# Nanobody substitutions at a helical site on a DUF4440 protein

The site on this DUF4440 domain-containing protein from Bacteroidota poses a problem of mixed chemistry. Its largely helical surface places hydrophobic side chains among acids, lysines and an asparagine, so a binder must cover nonpolar patches while leaving the polar groups a partner or access to water.

Target sequence: MDKIKITRENVVEAENKLFSAQLVSDVDILNQLLHDDLVALAPTGQILTKEMDLYAHKAKTMIIEDASTEIDNIEIMGDTALSIVTMTAKGKMMGTPIEGKFRYLRVWKRFDDTLKVIGASFMQLLD

Starting nanobody (VHH): EVQLVESGGGTVQPGGSLRLSCEVSGTGFRIYFMGWDRQAPGKQRELVATIFSNGFAIYADSVKGRFAISRDKDKNTVYLEMNNLKPEDTAVYYCDVYWEDLLTGRLYDSWGQGTQVTVSS

Predicted starting complex, target first:
Amino acid sequence: MDKIKITRENVVEAENKLFSAQLVSDVDILNQLLHDDLVALAPTGQILTKEMDLYAHKAKTMIIEDASTEIDNIEIMGDTALSIVTMTAKGKMMGTPIEGKFRYLRVWKRFDDTLKVIGASFMQLLD
Amino acid sequence: EVQLVESGGGTVQPGGSLRLSCEVSGTGFRIYFMGWDRQAPGKQRELVATIFSNGFAIYADSVKGRFAISRDKDKNTVYLEMNNLKPEDTAVYYCDVYWEDLLTGRLYDSWGQGTQVTVSS
């Protein structure tokens, strides 16, 4: 039985679903889109896990008040895809106002009929 | 579902120490993170500490260096070592757990009934 191959449209849909869930801190959707063993790198070099991401949304230590995204690139490699996304966001981190432009690299992998993030890195873009 | 049993509260003098514990029991669940909140009379409930399954911990600024959170993964138990206690640490301390129901995949937030910590001379 052939598995459904990843398409650009699949990755775009997954990215939009992730963004929408992040905007409203929909932890059930985030739980579905993030692989349990996800590893991510923060701009500080800190290694982040799925649990830590869910915590940030549940505890509201990261609140997104206004944001937009642009998908800069998608590269498909069999059952894996890389996406590069730039997010312009305004919000609060632990109550402190933050505003900036952030670029994400995300690694998506197909598990049966779904895409999950298995790796990510992000950085703040300088002007 | 899960059940939480907290213990270890009490009354101590300023500078004293207490150790809180919370055991989580039940079937068909997975714990993501565990922690402690507290609520003083007339004040809002606030985060004290959280610990993740990999042992990484987050603390409120007001307790950093004085409190230490740890967990025993085999027993689904979280501990809070509270040292150099101050009168402003007086509060009801609640164990909390963020967990997944393995049958449904849904995430839940559960709290215990709380344990009183009183710091007075």

Structures and binding outcomes alike are a computer model's predictions about the interface, and none is measured. Numbering runs sequentially along each chain and follows no antibody scheme. Each mutant is compared with the parent sequence, meaning the best design up to that point.

The starting nanobody uses all three binding loops. CDR1 reaches target Asn31, Asp36 and the helix running through Glu51 to Lys58. CDR2 lies against target Glu51, Met52 and Tyr55, while CDR3 meets target Val27, Asp28, Asn31, Leu54 and Lys58.

## Binder Phe33 and the surrounding loops

The mutant F33K+T50M+F52I is predicted to bind far more weakly than the parent sequence. In the parent, binder Phe33 rests on target Tyr55 and Lys58, binder Thr50 touches the same tyrosine, and binder Phe52 covers target Glu51, Met52 and Tyr55. The mutant cannot be placed reliably on the target. Removing two aromatic rings and bringing a positive charge near target Lys58 could both be costly, but their effects cannot be separated.

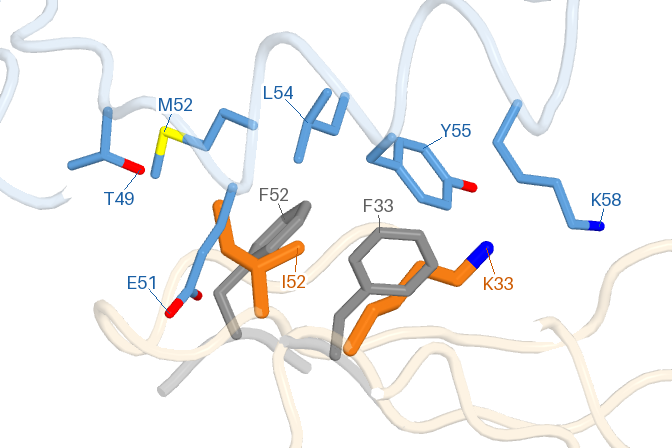
F52I and F33K are overlaid on the parent's pose near target Glu51, Met52, Tyr55 and Lys58, with old side chains in gray, new ones in orange and target residues in blue. The close-ups each come from a single predicted structure, whose polar contacts are dashed; the text counts only contacts that most of the models share.

With Y32F+F33L+L107P, predicted binding is also much weaker, and no dependable pose emerges. Binder Tyr32 normally hydrogen-bonds to target Asn31 and lies against target Glu51 and Leu54; phenylalanine keeps the ring but lacks the hydroxyl. Binder Leu107 contacts target Val27, Asn31 and Leu54, and its backbone hydrogen-bonds to target Asp28. Proline has no backbone NH and restricts the loop, so it may disturb both roles, while leucine at position 33 gives up an aromatic face.

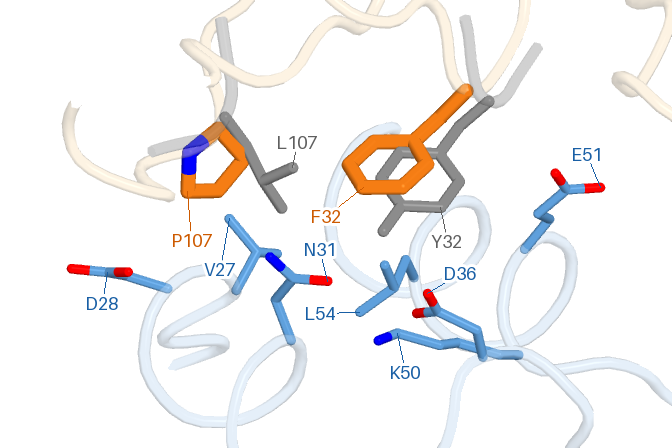
Y32F and L107P are shown with target Val27, Asp28, Asn31, Glu51 and Leu54.

F33I+N54R+D109N is expected to bind far more weakly. The model finds no convincing arrangement, leaving the parent's contacts as the only guide. There, binder Phe33 and Asp109 both lie against target Lys58, and the aspartate forms a salt bridge that neutral asparagine cannot keep. Binder Asn54 only grazes target Thr49 and Met52, and arginine adds bulk and charge there. Poorer accommodation of target Lys58 is one possible cause.

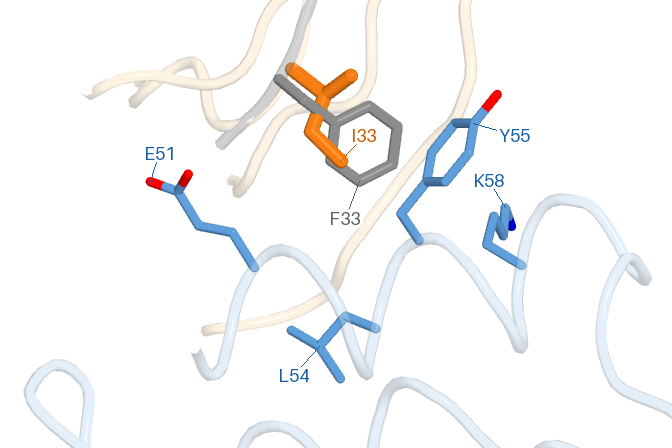
F33I is shown beside target Glu51, Leu54, Tyr55 and Lys58.

The combination F33H+F56L+L107R likewise gives much weaker predicted binding, with no trustworthy pose. It shrinks binder Phe56, which covers target Met52, makes the ring at position 33 more polar, and puts a charge where binder Leu107 meets target Val27 and Leu54. Each substitution could erode nonpolar packing. All the mutants so far replace binder Phe33, which suggests that this ring matters, although none changes it alone.

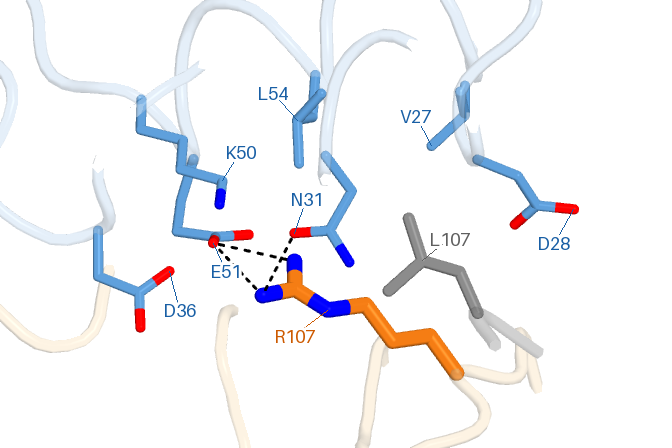
L107R appears among target Val27, Asp28, Asn31 and Leu54.

## CDR2 at target Glu51

S53K is predicted to bind about as tightly as the parent sequence and is not carried forward. Binder Ser53 hydrogen-bonds to target Glu51 through both its backbone and its hydroxyl. Lysine instead lies against the glutamate, with no modelled salt bridge despite the opposite charges. The new packing may roughly compensate for the lost hydrogen bonds.

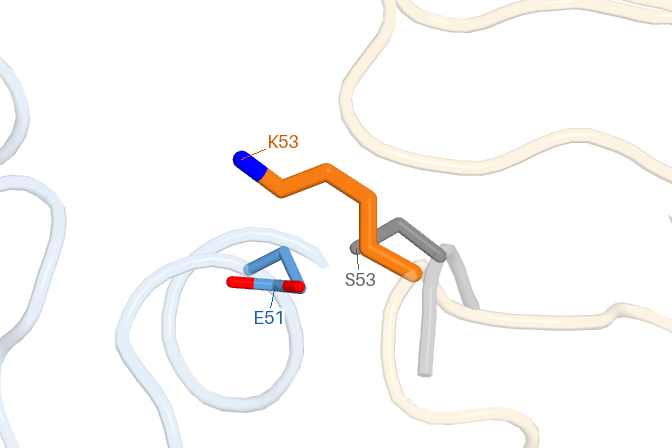
S53K is shown next to target Glu51.

At the same position, S53Y is predicted to bind far more weakly, and its placement is uncertain. Since lysine gives up the serine's hydrogen bonds without evident cost, their loss is an insufficient explanation. More likely, a rigid ring cannot fit beside target Glu51, where a flexible chain can bend aside.

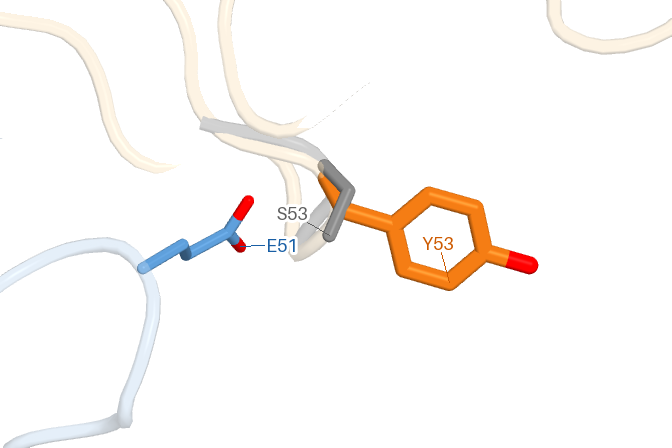
S53Y is drawn with target Glu51.

F52W sharply weakens predicted binding. Binder Phe52 fits against target Glu51, Met52 and Tyr55, whereas the tryptophan mutant has no reliable pose. Both side chains are aromatic, so the result suggests a constraint of size or shape that the larger indole fails to meet.

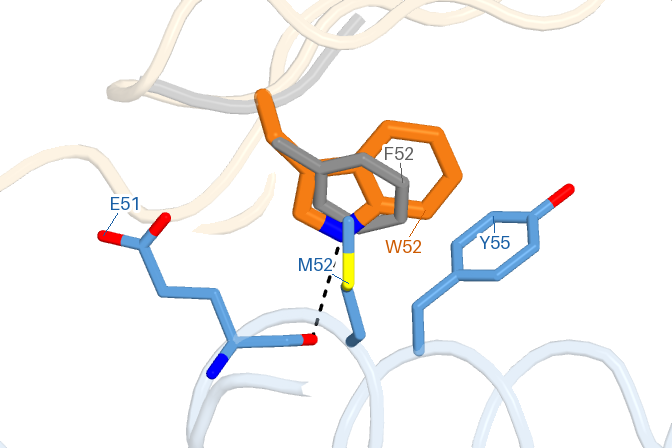
F52W is shown against target Glu51, Met52 and Tyr55.

## The charged edge and the hydrophobic patch

Y32K is predicted to bind more tightly and becomes the parent sequence. The tyrosine's contacts with target Asn31 and Glu51 give way to a salt bridge between binder Lys32 and target Asp36, while packing on target Leu54 persists. The gain comes despite like charges lying close: binder Lys32 near target Lys50, and binder Glu100 near target Asp36. The salt bridge may help, as may replacing a bulky ring with a flexible chain.

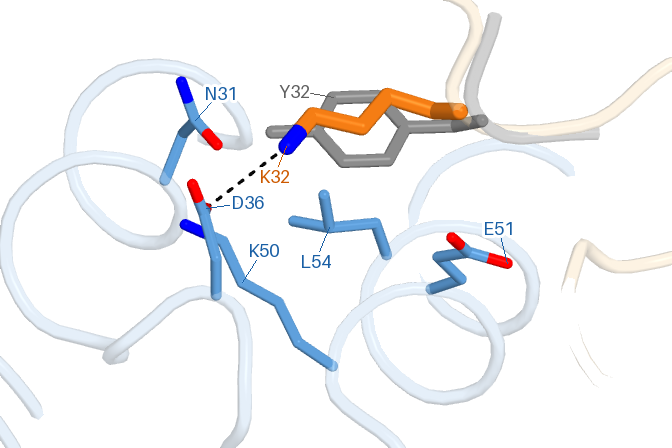
Y32K is shown among target Asn31, Asp36, Lys50, Glu51 and Leu54.

T50N leaves predicted binding essentially unchanged and is not adopted here. Binder Asn50 touches target Tyr55 as threonine does, and binder Phe33 gains contact with target Leu54. Either small polar side chain appears adequate beside the tyrosine.

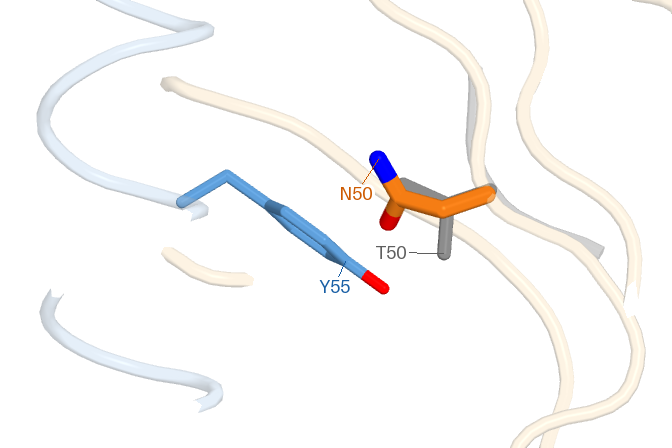
T50N appears beside target Tyr55.

For Y98F the prediction is tighter binding, and the substitution joins Y32K in the parent sequence. Binder Tyr98 lies against target Lys58; phenylalanine keeps that contact and also reaches target Val27. Removing the hydroxyl plausibly lets the ring settle against the valine, whose side chain offers no hydrogen-bonding partner.

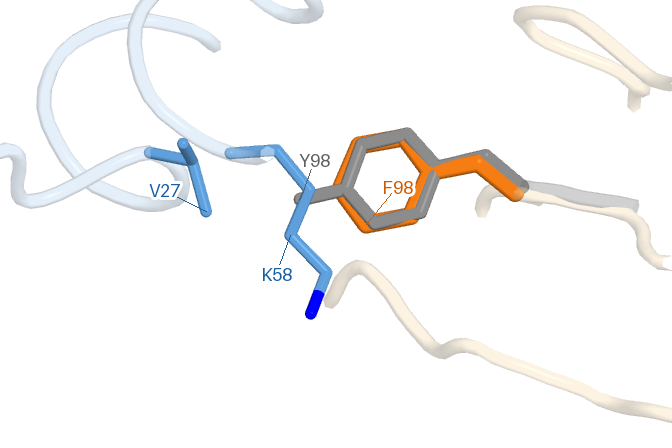
Y98F is shown with target Val27 and Lys58.

## CDR2 and CDR3 along the target helices

The mutant S53T+A57T+R106K is predicted to bind more weakly. Binder Thr53 still hydrogen-bonds to target Glu51 and now packs against it, but loses the serine's backbone hydrogen bond. Binder Arg106 forms a salt bridge with target Asp28, which the lysine hardly reaches. Binder position 57 makes no consistent target contact with either side chain. The lost polar interactions may contribute, though no substitution can be singled out.

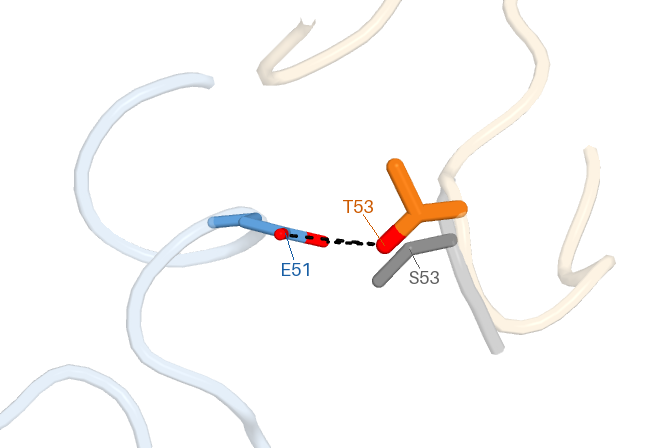
S53T is drawn beside target Glu51.

T50N, now made in the parent sequence containing Phe98, again has no appreciable effect on predicted binding and is set aside. Contact with target Tyr55 persists, and binder Phe33 again extends to target Leu54. An added contact therefore need not improve the prediction.

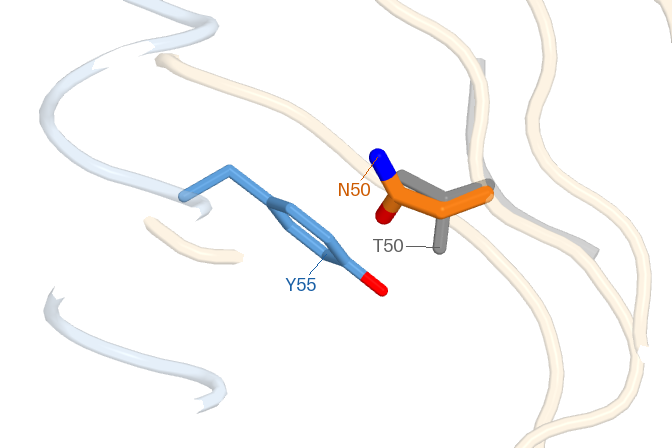
T50N is shown against target Tyr55.

## CDR1 and CDR3 around target Asp28, Asn31 and Asp36

K32M is expected to bind about as tightly as the parent sequence, which keeps its lysine. Methionine loses the salt bridge to target Asp36 and only brushes target Asn31, Lys50, Glu51 and Leu54, but it also removes a positive charge near Lys50. Elsewhere, binder Glu100 gains a hydrogen bond to target Asn31, and binder Arg30 approaches target Lys50. These effects may cancel. A salt bridge from position 32 thus seems dispensable, and the earlier gain may owe something to removing the tyrosine.

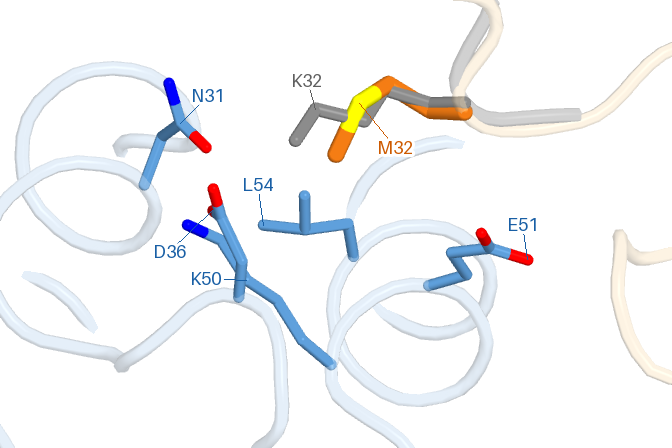
K32M appears among target Asn31, Asp36, Lys50, Glu51 and Leu54.

Predicted binding falls steeply with F56I+E100A+L107F, which the model cannot position with confidence. Removing binder Glu100 should relieve repulsion from target Asp36, but any such benefit is outweighed. Isoleucine may cover target Met52 less well than binder Phe56 does, and phenylalanine may be too bulky where binder Leu107 meets target Val27 and Asn31.

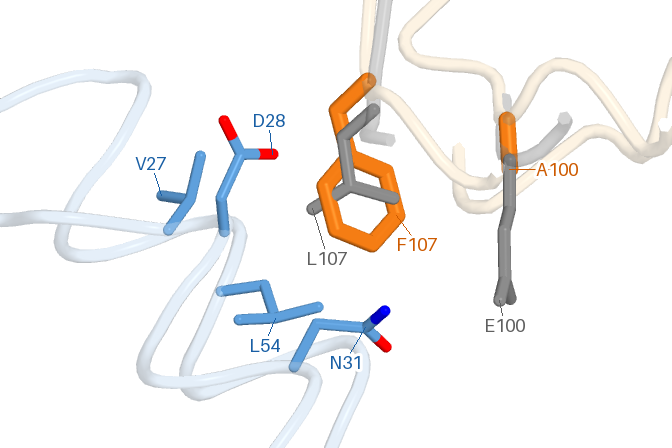
L107F and E100A are shown with target Val27, Asp28, Asn31 and Leu54.

K32R+T50N+Y108H is predicted to bind more tightly, and all three substitutions enter the parent sequence. Binder Arg32 keeps the salt bridge to target Asp36 and adds a hydrogen bond to target Asn31, while remaining near target Lys50. Binder Asn50 touches target Tyr55, binder Phe33 gains target Leu54, and binder Glu100 no longer sits close to target Asp36. Neither tyrosine nor histidine at binder position 108 makes a lasting target contact.

Arginine is a plausible contributor, because its guanidinium group can engage several partners and T50N alone changes little. It is not tested alone, however, so an indirect effect of Y108H or of the combination remains possible.

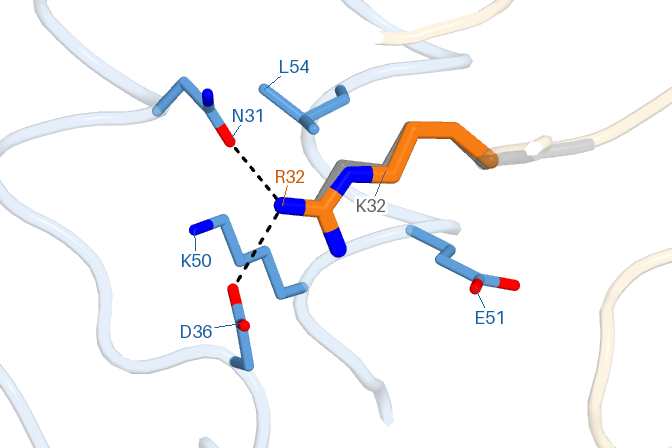
K32R is drawn with target Asn31, Asp36 and Lys50.

On its own, R106K is predicted to bind much as the parent sequence does, and arginine stays. The salt bridge to target Asp28 dwindles to a marginal contact, suggesting that it contributes little. This hints that the earlier loss with S53T+A57T+R106K involves the other substitutions, although the parent differs between the two mutants.

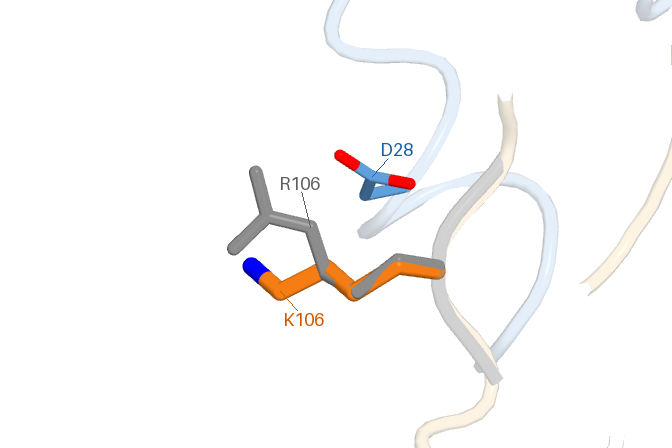
R106K is shown beside target Asp28.

R32D is predicted to bind far more weakly and is not retained. The arginine's hydrogen bond to target Asn31 and salt bridge to target Asp36 disappear, and binder Asp32 sits near the like charge of target Glu51. A new contact between binder Phe98 and target Leu54 does not compensate. Since neutral methionine is tolerated in an earlier parent, the large penalty probably reflects a short acidic side chain among target acids, in addition to the lost bonds.

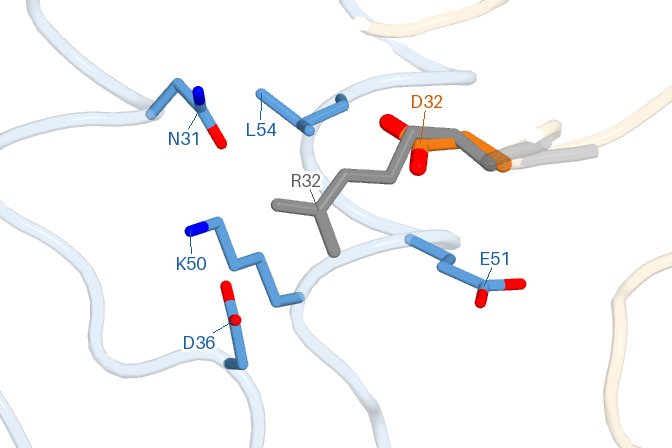
R32D appears with target Asn31, Asp36, Lys50 and Glu51.

## The complete interface

The best design overall carries Y32R+T50N+Y98F+Y108H relative to the starting nanobody and is predicted to bind far more tightly than it. The interface is modelled with moderate confidence and also includes a salt bridge from the unchanged binder Asp96 to target Lys58.

Final sequence: EVQLVESGGGTVQPGGSLRLSCEVSGTGFRIRFMGWDRQAPGKQRELVANIFSNGFAIYADSVKGRFAISRDKDKNTVYLEMNNLKPEDTAVYYCDVFWEDLLTGRLHDSWGQGTQVTVSS

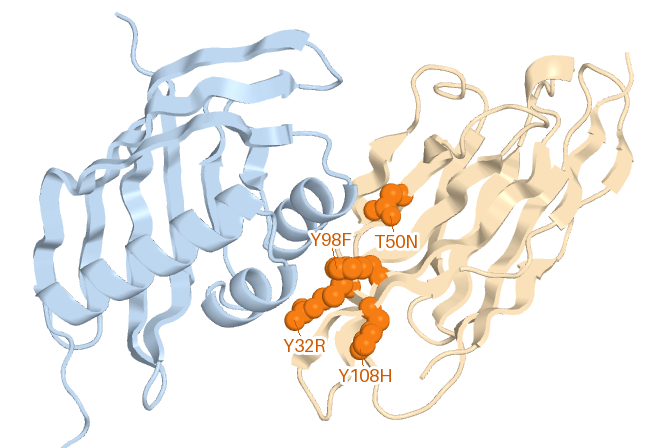
The final complex shows the target in pale blue and the binder in pale orange, with side chains that differ from the start as orange spheres.

The predictions favor a binder with closely fitted nonpolar side chains over target Val27, Met52, Leu54 and Tyr55. Binder Phe33, Phe52, Phe56, Ile58, Phe98 and Leu107 supply that surface. Single substitutions support phenylalanine over tryptophan at position 52 and over tyrosine at position 98. The case for keeping Phe33, Phe56 and Leu107 rests on contacts and combined substitutions, and that for Ile58 on contacts alone.

Around this core, the predictions favor a long, flexible side chain at binder position 32, where the best design's arginine links target Asn31 and Asp36. Binder Arg30 also pairs with Asp36, binder Ser53 hydrogen-bonds to target Glu51, and binder Asp96 and Asp109 complement target Lys58. The binder tolerates threonine or asparagine at position 50, serine or lysine at 53, and either arginine or lysine at 106. The changes to avoid are an acid at 32, a larger ring at 52, a bulky aromatic at 53, and replacing several of the nonpolar core residues at once.